# Substitutions in a nanobody against a DUF1844 protein

The target was a DUF1844 domain-containing protein from the Cyanobacteriota/Melainabacteria group.

Target sequence: MRNDSDTNIAVPIAQDRLQGLEQELLAAETKYGLQSGEAGLALMALVEFLQTRPGNEERIKRLNERIDEIYEIYKAACEE

Starting nanobody, numbered sequentially along the chain: QVQLQESGGGLVQPGGSLRLSCAASGRTDGILAMSWFRQAPGKEREFVATAIVPGDAAFYADSVQGRFTVSRDNAKNTVYLQMNSLKPEDTAVYYCAIRRRTSSGIILIYWGQGTQVTVSS

Modelled complex:
């Protein structure tokens, strides 16, 4: 529940964690590219958080598709 | 189920080194990443390092970049953390974590029980 008397902390802790994860994804995408390993890690962390909450199934599906694209790049590059 | 066995923690003087190991067993198909986190008393658990599976790609928190190295043994599903130039600020319980994706697209995180690293003069 928001509380206007608590300036800059009206966002619940769960909301702060989501916002932080989204910011890290954007930063990774911007610095390293949309299909970078760093973006992949940020996508995984975002899925992990979102799957603990109802109502995110379609978003999780699209994030997993992005993870698949990135994973296939790393898999194809690996000789082991 | 995935079982994680961590080892290698201990007491070390500032400037010293330790090598942590984490071996994964059980259901290990679909592993996407093998990671290290740490938690100091009174603080939230924080990311330290990760290795992307497959391959050699590794990523680090800024606070450990250049001092810590993560590596993997592909054949054994084992991840290592070489910690050099240790500082008192590195004192924490270190946790191994594995991200495994199921065929349904759920990403599961498995955590080890943790191993204590203490850096003290």
């Amino acid at each position: 529940m928001r509380n206007d008397s608590d300036t800059n902390i009206a966002v619940p802790i769960a909301q702060d964690r989501l916002q932080g994860l989204e910011q890290e994804l954007l930063a990774a995408e911007t610095k390293y590219g949309l299909q970078s390993g760093e973006a992949g890690l940020a996508l995984m962390a975002l899925v992990e958080f979102l799957q603990t909450r109802p109502g995110n199934e379609e978003r999780i599906k699209r994030l997993n598709e992005r993870i698949d694209e990135i994973y296939e790049i790393y898999k194809a590059a690996c000789e082991e | 189920q995935v079982q994680l066995q961590e080892s290698g923690g201990g007491l070390v003087q500032p400037g010293g080194s330790l090598r942590l190991s984490c071996a994964a067993s059980g259901r290990t198909d679909g592993i996407l990443a093998m990671s290290w986190f740490r938690q100091a008393p009174g603080k939230e658990r924080e990311f330290v390092a990760t290795a992307i599976v497959p391959g050699d790609a590794a990523f680090y928190a800024d606070s450990v970049q250049g001092r810590f190295t993560v590596s993997r043994d592909n054949a054994k599903n084992t991840v290592y953390l070489q910690m050099n130039s240790l500082k008192p600020e590195d004192t924490a319980v270190y946790y191994c974590a594995i991200r495994r994706r199921t065929s349904s697209g759920i990403i599961l995180i498995y955590w080890g029980q943790g191993t204590q690293v203490t850096v003290s003069s």

All structures and binding outcomes described here were computed predictions rather than measurements.

## Step 1: I52L and I109T

In the starting nanobody, I52 in CDR2 rested against the target's Y74, and I109 in CDR3 lay against the target's E48. With I52L and I109T together, predicted binding improved, and the variant became the parent, the design on which further substitutions were made.

L52 kept the contact with Y74, while T109 formed side-chain and backbone hydrogen bonds to E48. Elsewhere, the binder's L32 gained a backbone hydrogen bond with the target's Y71, and its G105 lost one with N64. A hydroxyl plausibly suited the glutamate better than a hydrocarbon had, although either substitution could have supplied the gain.

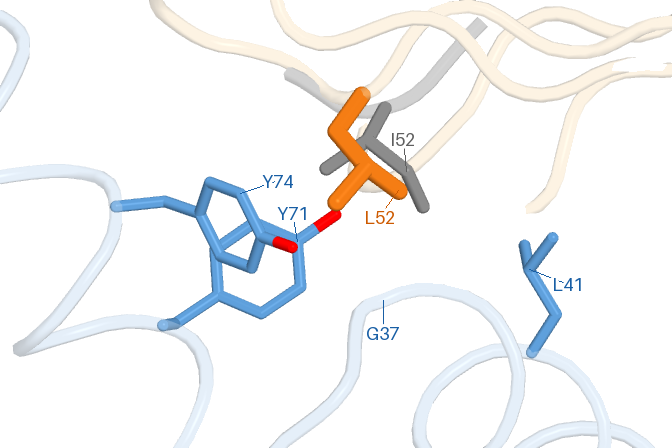
I52L is shown near the target's G37, L41, Y71 and Y74, with the old side chain gray, the new one orange and target residues blue. The close-ups each come from a single predicted structure, whose polar contacts are dashed; only those that persist from model to model count as bonds in the text.

## Step 2: L32F

L32 in CDR1 packed against the target's M44 and Y71 and made a backbone hydrogen bond with Y71. After L32F, the predicted affinity was far lower, and the parent was kept.

F32 retained M44 but lost both interactions with Y71. The binder's V53 picked up a backbone hydrogen bond with that tyrosine, while CDR3 lost several contacts. The rigid ring probably fitted poorly where leucine had sat, shifting the loops around it.

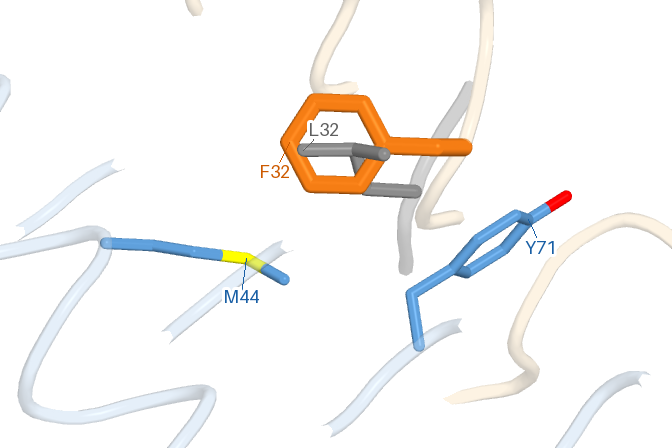
L32F is shown with the target's M44 and Y71.

## Step 3: I107Y and L108A

In CDR3, I107 packed against the target's M44 and V47 and made a backbone hydrogen bond with Q51, whereas L108 only grazed E48. Modelled binding with I107Y and L108A worsened, so neither was carried forward.

Y107 preserved the isoleucine's contacts, added packing against E48 and formed a hydrogen bond to the target's N64. A108 remained peripheral, and the binder's I106 lost its hold on Q51. These contacts did not readily explain the decline, which could not be assigned to either substitution alone.

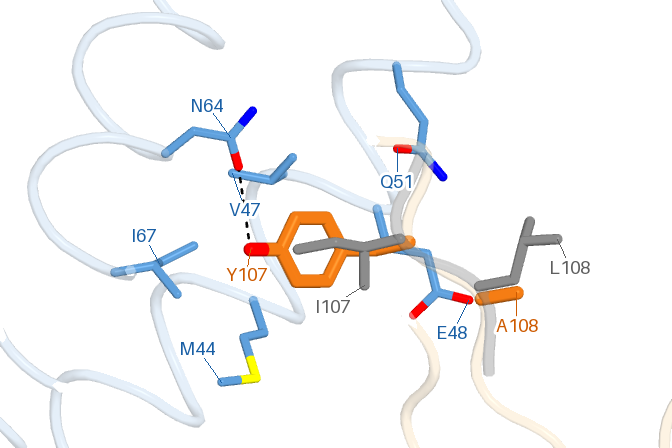
I107Y and L108A are shown with the target's M44, V47, E48, Q51, N64 and I67.

## Step 4: A57F and F59W

A57 in CDR2 touched the target's Y74, and nearby F59 covered G37, E38 and Y74. All told, the A57F and F59W variant was predicted to bind more weakly, and the parent stood.

F57 reached the target's A77 as well as Y74, while W59 kept G37 and E38 but exchanged Y74 for L41. Enlarging two neighboring side chains at once may have crowded this stretch of helical surface.

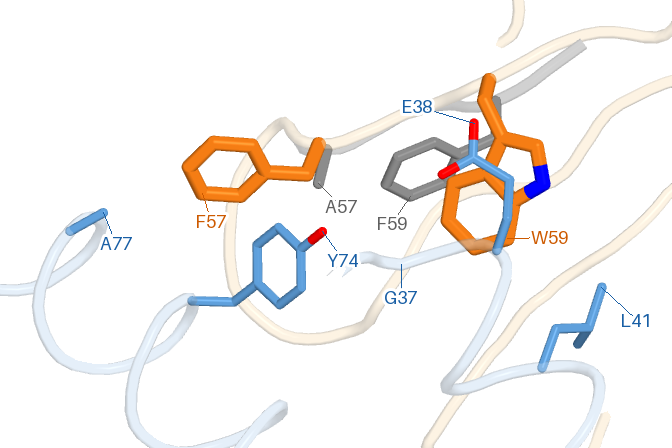
F59W and A57F are shown with the target's G37, E38, L41, Y74 and A77.

## Step 5: L32F, F59M and L108A

This step altered all three loops: L32 at the target's M44 and Y71, F59 over G37, E38 and Y74, and L108 at the fringe of E48. With L32F, F59M and L108A, predicted binding suffered badly, and the variant was set aside.

No reliable bound arrangement emerged. L32F had been very costly by itself and might have sufficed here, so little could be inferred about the other two substitutions.

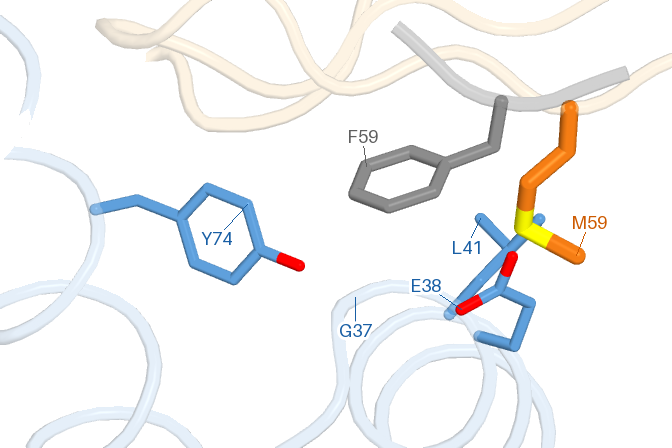
F59M is shown with the target's G37, E38, L41 and Y74.

## Step 6: L52T

The binder's L52 lay against the ring of the target's Y74. After L52T, the computed affinity was lower, and leucine was retained.

T52 scarcely reached Y74. The binder's P54 gained contact with that tyrosine, but F59 lost it, and a salt bridge between framework residue D62 and the target's K31 disappeared. Threonine was probably too short and polar to replace leucine against an aromatic face.

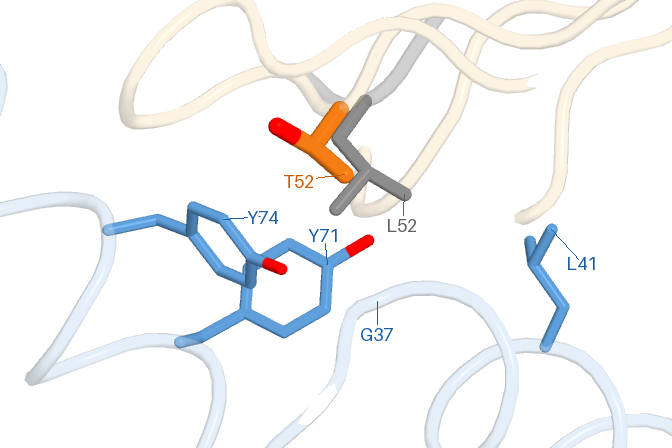
L52T is shown with the target's G37, L41, Y71 and Y74.

## Step 7: A33D

A33 in CDR1 made only glancing contact with the target's L41 and Y71. Predicted binding with A33D worsened, leaving the parent unchanged.

D33 brushed those residues and M44 without forming a salt bridge. Among other shifts, the binder's R99 lost its packing against the target's A45. The likely cost was a carboxylate partly shielded from water, with no positive partner on this hydrophobic patch.

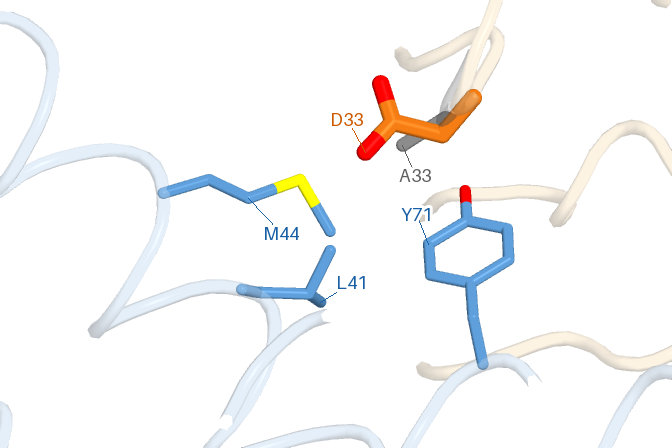
A33D is shown with the target's L41, M44 and Y71.

## Step 8: L32V and M34S

In CDR1, L32 engaged the target's M44 and Y71, while M34 had no consistent contact with the target. Overall, the L32V and M34S variant was predicted to bind much more weakly and was not kept.

V32 touched M44 but lost its packing and backbone hydrogen bond with Y71, and the binder's D62 again parted from K31. S34 stayed out of the interface. Valine may have been too short to span the site, but position 34 usually points into a nanobody's core, so serine could also have undermined the loop's support.

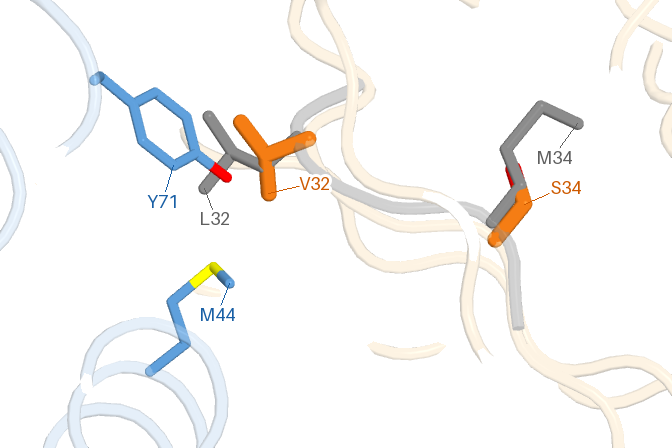
L32V and M34S are shown with the target's M44 and Y71.

## Step 9: R99Y, R101Y and L108Y

In CDR3, R99 lay along the target's M44 and A45, R101 made a hydrogen bond to N64 and a salt bridge with D68, and L108 skimmed E48. After R99Y, R101Y and L108Y, modelled binding suffered severely, and the parent remained in place.

The complex could not be modelled with confidence. Tyrosine could not reproduce the salt bridge, and removing both arginines probably weakened attraction to this acidic part of the target. The bulk of the new rings may also have contributed.

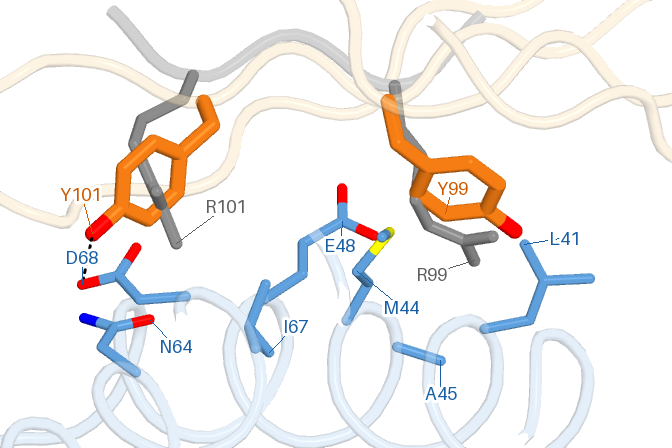
R101Y and R99Y are shown with the target's L41, M44, A45, E48, N64, I67 and D68.

## Step 10: P54V

P54 in CDR2 rested against the target's K75. After P54V, the predicted affinity was higher, and this variant became the parent.

V54 packed against the target's Y71. The binder's L52 also gained Y71, and F59 gained L41. Replacing proline's constrained ring with a small branched side chain probably let CDR2 settle more closely onto the hydrophobic surface.

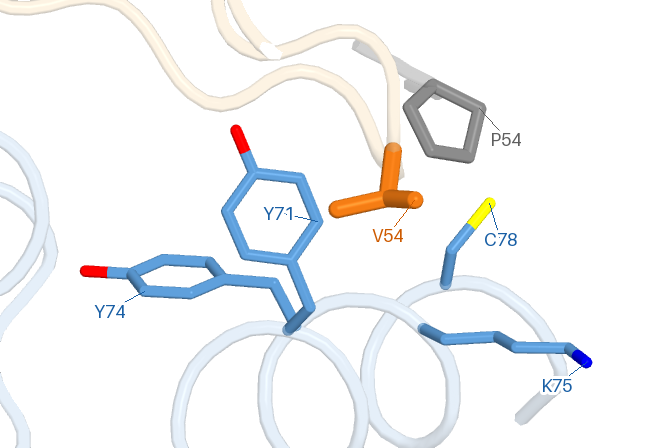
P54V is shown with the target's Y71, Y74, K75 and C78.

## Step 11: L32I, I106K and L108W

L32 in CDR1 held the target's M44 and Y71, while in CDR3, I106 packed against Q51 and L108 lightly touched E48. Computed binding with L32I, I106K and L108W improved, and all three passed into the new parent.

I32 preserved the leucine's interactions, including the backbone hydrogen bond with Y71. K106 still lay against Q51, and W108 merely brushed E48 and Q51. The binder's G105 regained its backbone hydrogen bond with N64, and L52 traded Y74 for L41. Lysine may have suited the polar edge of an acidic target, but the individual contributions were unresolved.

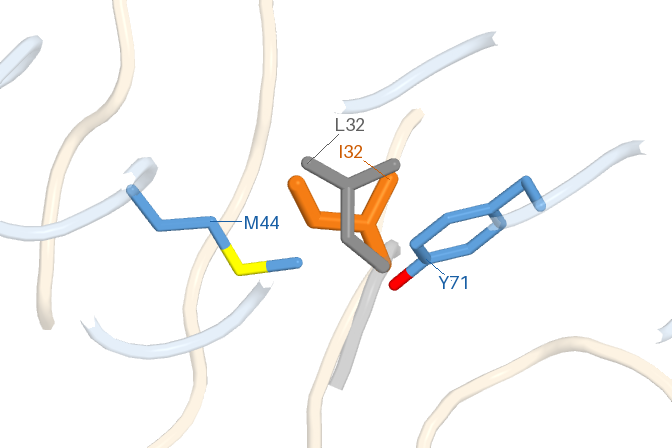
L32I is shown with the target's M44 and Y71.

## Step 12: I32N, I107H and W108Q

The binder's I32 and I107 both contacted the target's M44, with I32 also touching Y71 and I107 touching V47 and Q51. W108 lay at the margin, near E48 and Q51. All told, the I32N, I107H and W108Q variant was predicted to bind far more weakly, and it was discarded.

The prediction gave no dependable placement on the target. Making both isoleucines polar probably removed much of the hydrophobic cover around M44, although no substitution was examined alone.

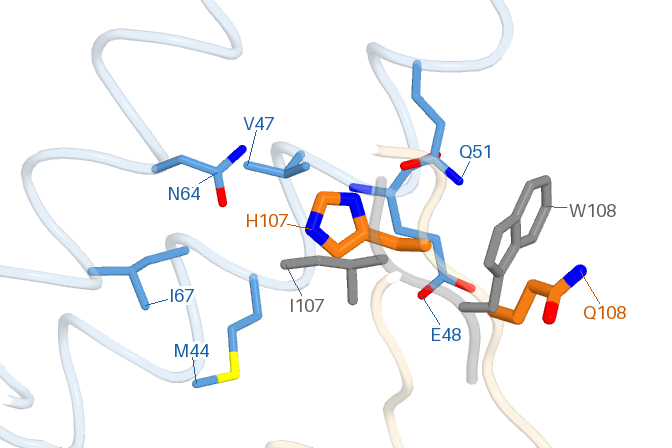
I107H and W108Q are shown with the target's M44, V47, E48, Q51, N64 and I67, with the variant laid onto the parent's pose.

## Step 13: I32D and V53L

I32 in CDR1 packed against the target's M44 and Y71, and V53 in CDR2 just reached Y71. With I32D and V53L, predicted binding suffered greatly, so the parent was retained.

Again, the binding geometry was uncertain. Aspartate was the likelier culprit, since it introduced a charge at a closely fitted hydrophobic site, but an effect of V53L could not be excluded.

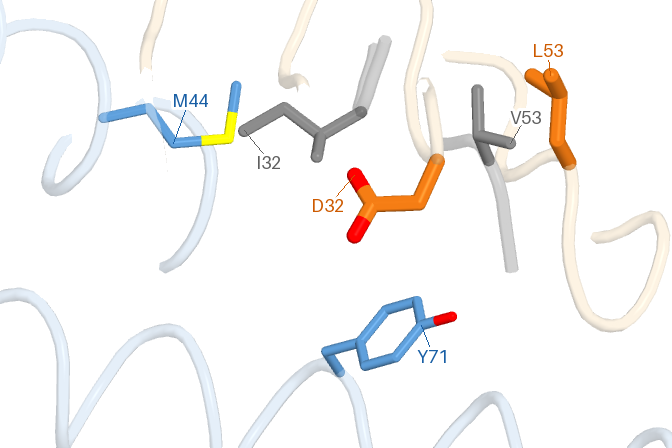
I32D and V53L are shown with the target's M44 and Y71.

## Step 14: L52I

By this point, the binder's L52 spanned the target's L41 and Y71. After L52I, the expected affinity was lower, and leucine stayed.

I52 kept Y71 but lost L41, which the binder's F47 now touched, and V54 lost contact with Y74. Isoleucine, like threonine in step 6, branches close to the backbone, so leucine's more distant branch probably fitted better. This suggested that I52L had contributed in step 1, albeit in a different background.

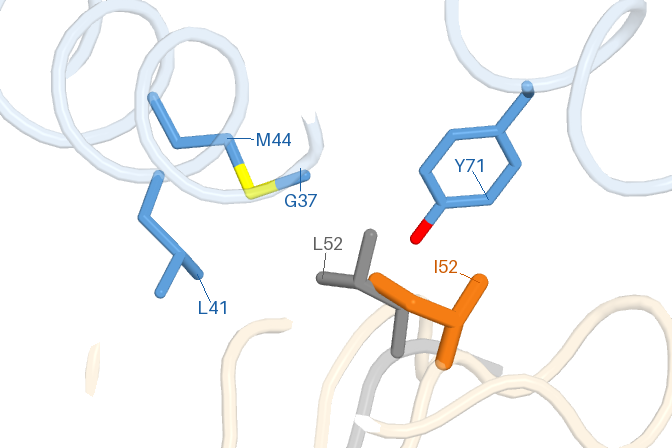
L52I is shown with the target's G37, L41, M44 and Y71.

## Step 15: R101Q

R101 in CDR3 formed a hydrogen bond to the target's N64 and a salt bridge with D68. Predicted binding with R101Q worsened, and arginine was kept.

Q101 maintained the hydrogen bond but lost the salt bridge. With no other contact changes evident, the comparison pointed to the value of a positive charge opposite D68.

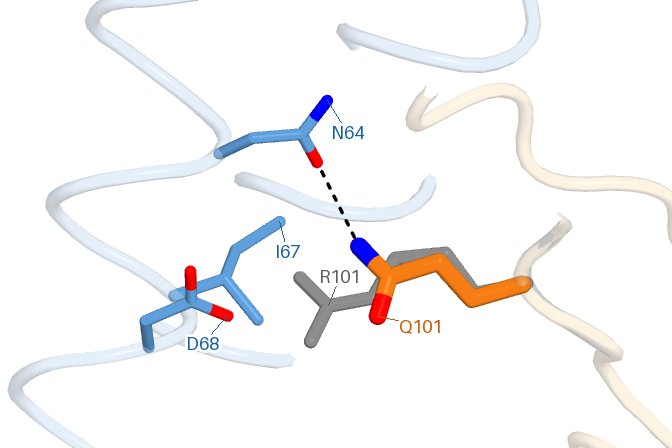
R101Q is shown with the target's N64, I67 and D68.

## Step 16: V54P, R101Y and K106G

V54 in CDR2 now packed against the target's Y71, Y74 and K75. In CDR3, R101 engaged N64 and D68, and K106 lay against Q51. Taken as a whole, the V54P, R101Y and K106G variant was predicted to bind far more weakly, and the parent stood.

No convincing complex was obtained. The substitutions reversed the gain of step 10, removed the charge facing D68 and deleted a side chain beside Q51, and these losses probably compounded one another.

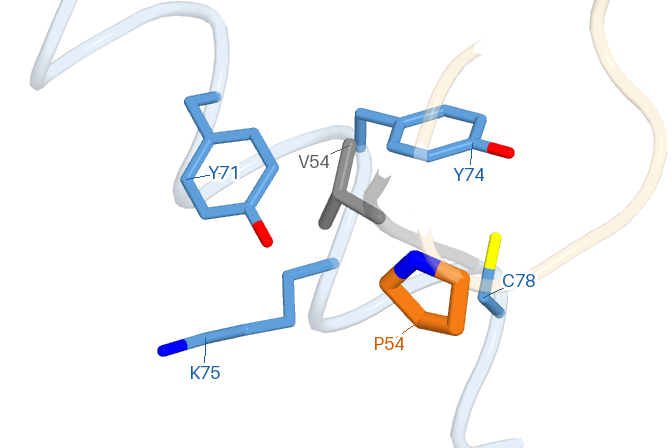
V54P is shown with the target's Y71, Y74, K75 and C78.

## The final design

The best design was the parent established in step 11, carrying L32I, I52L, P54V, I106K, L108W and I109T. It was predicted to bind far better than the starting nanobody, with a confidently modelled interface.

Final sequence: QVQLQESGGGLVQPGGSLRLSCAASGRTDGIIAMSWFRQAPGKEREFVATALVVGDAAFYADSVQGRFTVSRDNAKNTVYLQMNSLKPEDTAVYYCAIRRRTSSGKIWTYWGQGTQVTVSS

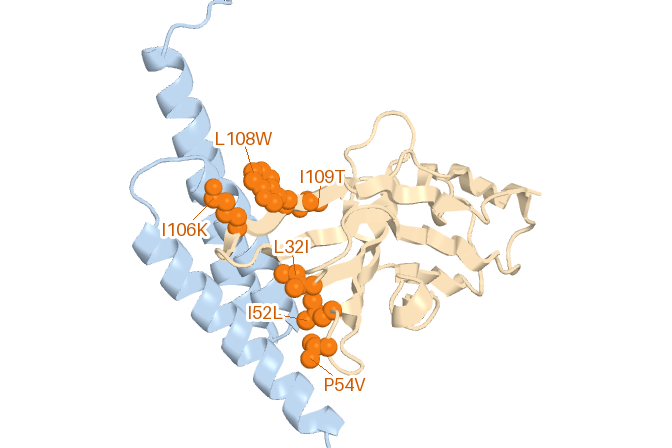
The final complex is shown with the target pale blue, the binder pale orange and the side chains that differ from the start as orange spheres.

## What the predictions favored

The predictions favored well-fitted aliphatic side chains over the target's hydrophobic patch of L41, M44, Y71 and Y74. Binder position 32 accommodated leucine or isoleucine, leucine did best at 52, and valine outperformed proline at 54. A57 and F59 completed the CDR2 surface, while R99 and I107 covered M44 from CDR3.

Around that patch, the predictions favored polar partners, most clearly arginine at binder position 101 opposite the target's D68. The best design also paired T109 with E48, K106 with Q51 and D62 with K31, though none was tested alone.

The changes to avoid were phenylalanine at binder position 32, threonine or isoleucine at 52, aspartate at 33 and loss of the charge at 101. Variants with smaller or polar residues at 32, tyrosine or histidine at 107, or larger rings at both 57 and 59 also fared worse in the predictions, although always with more than one substitution involved.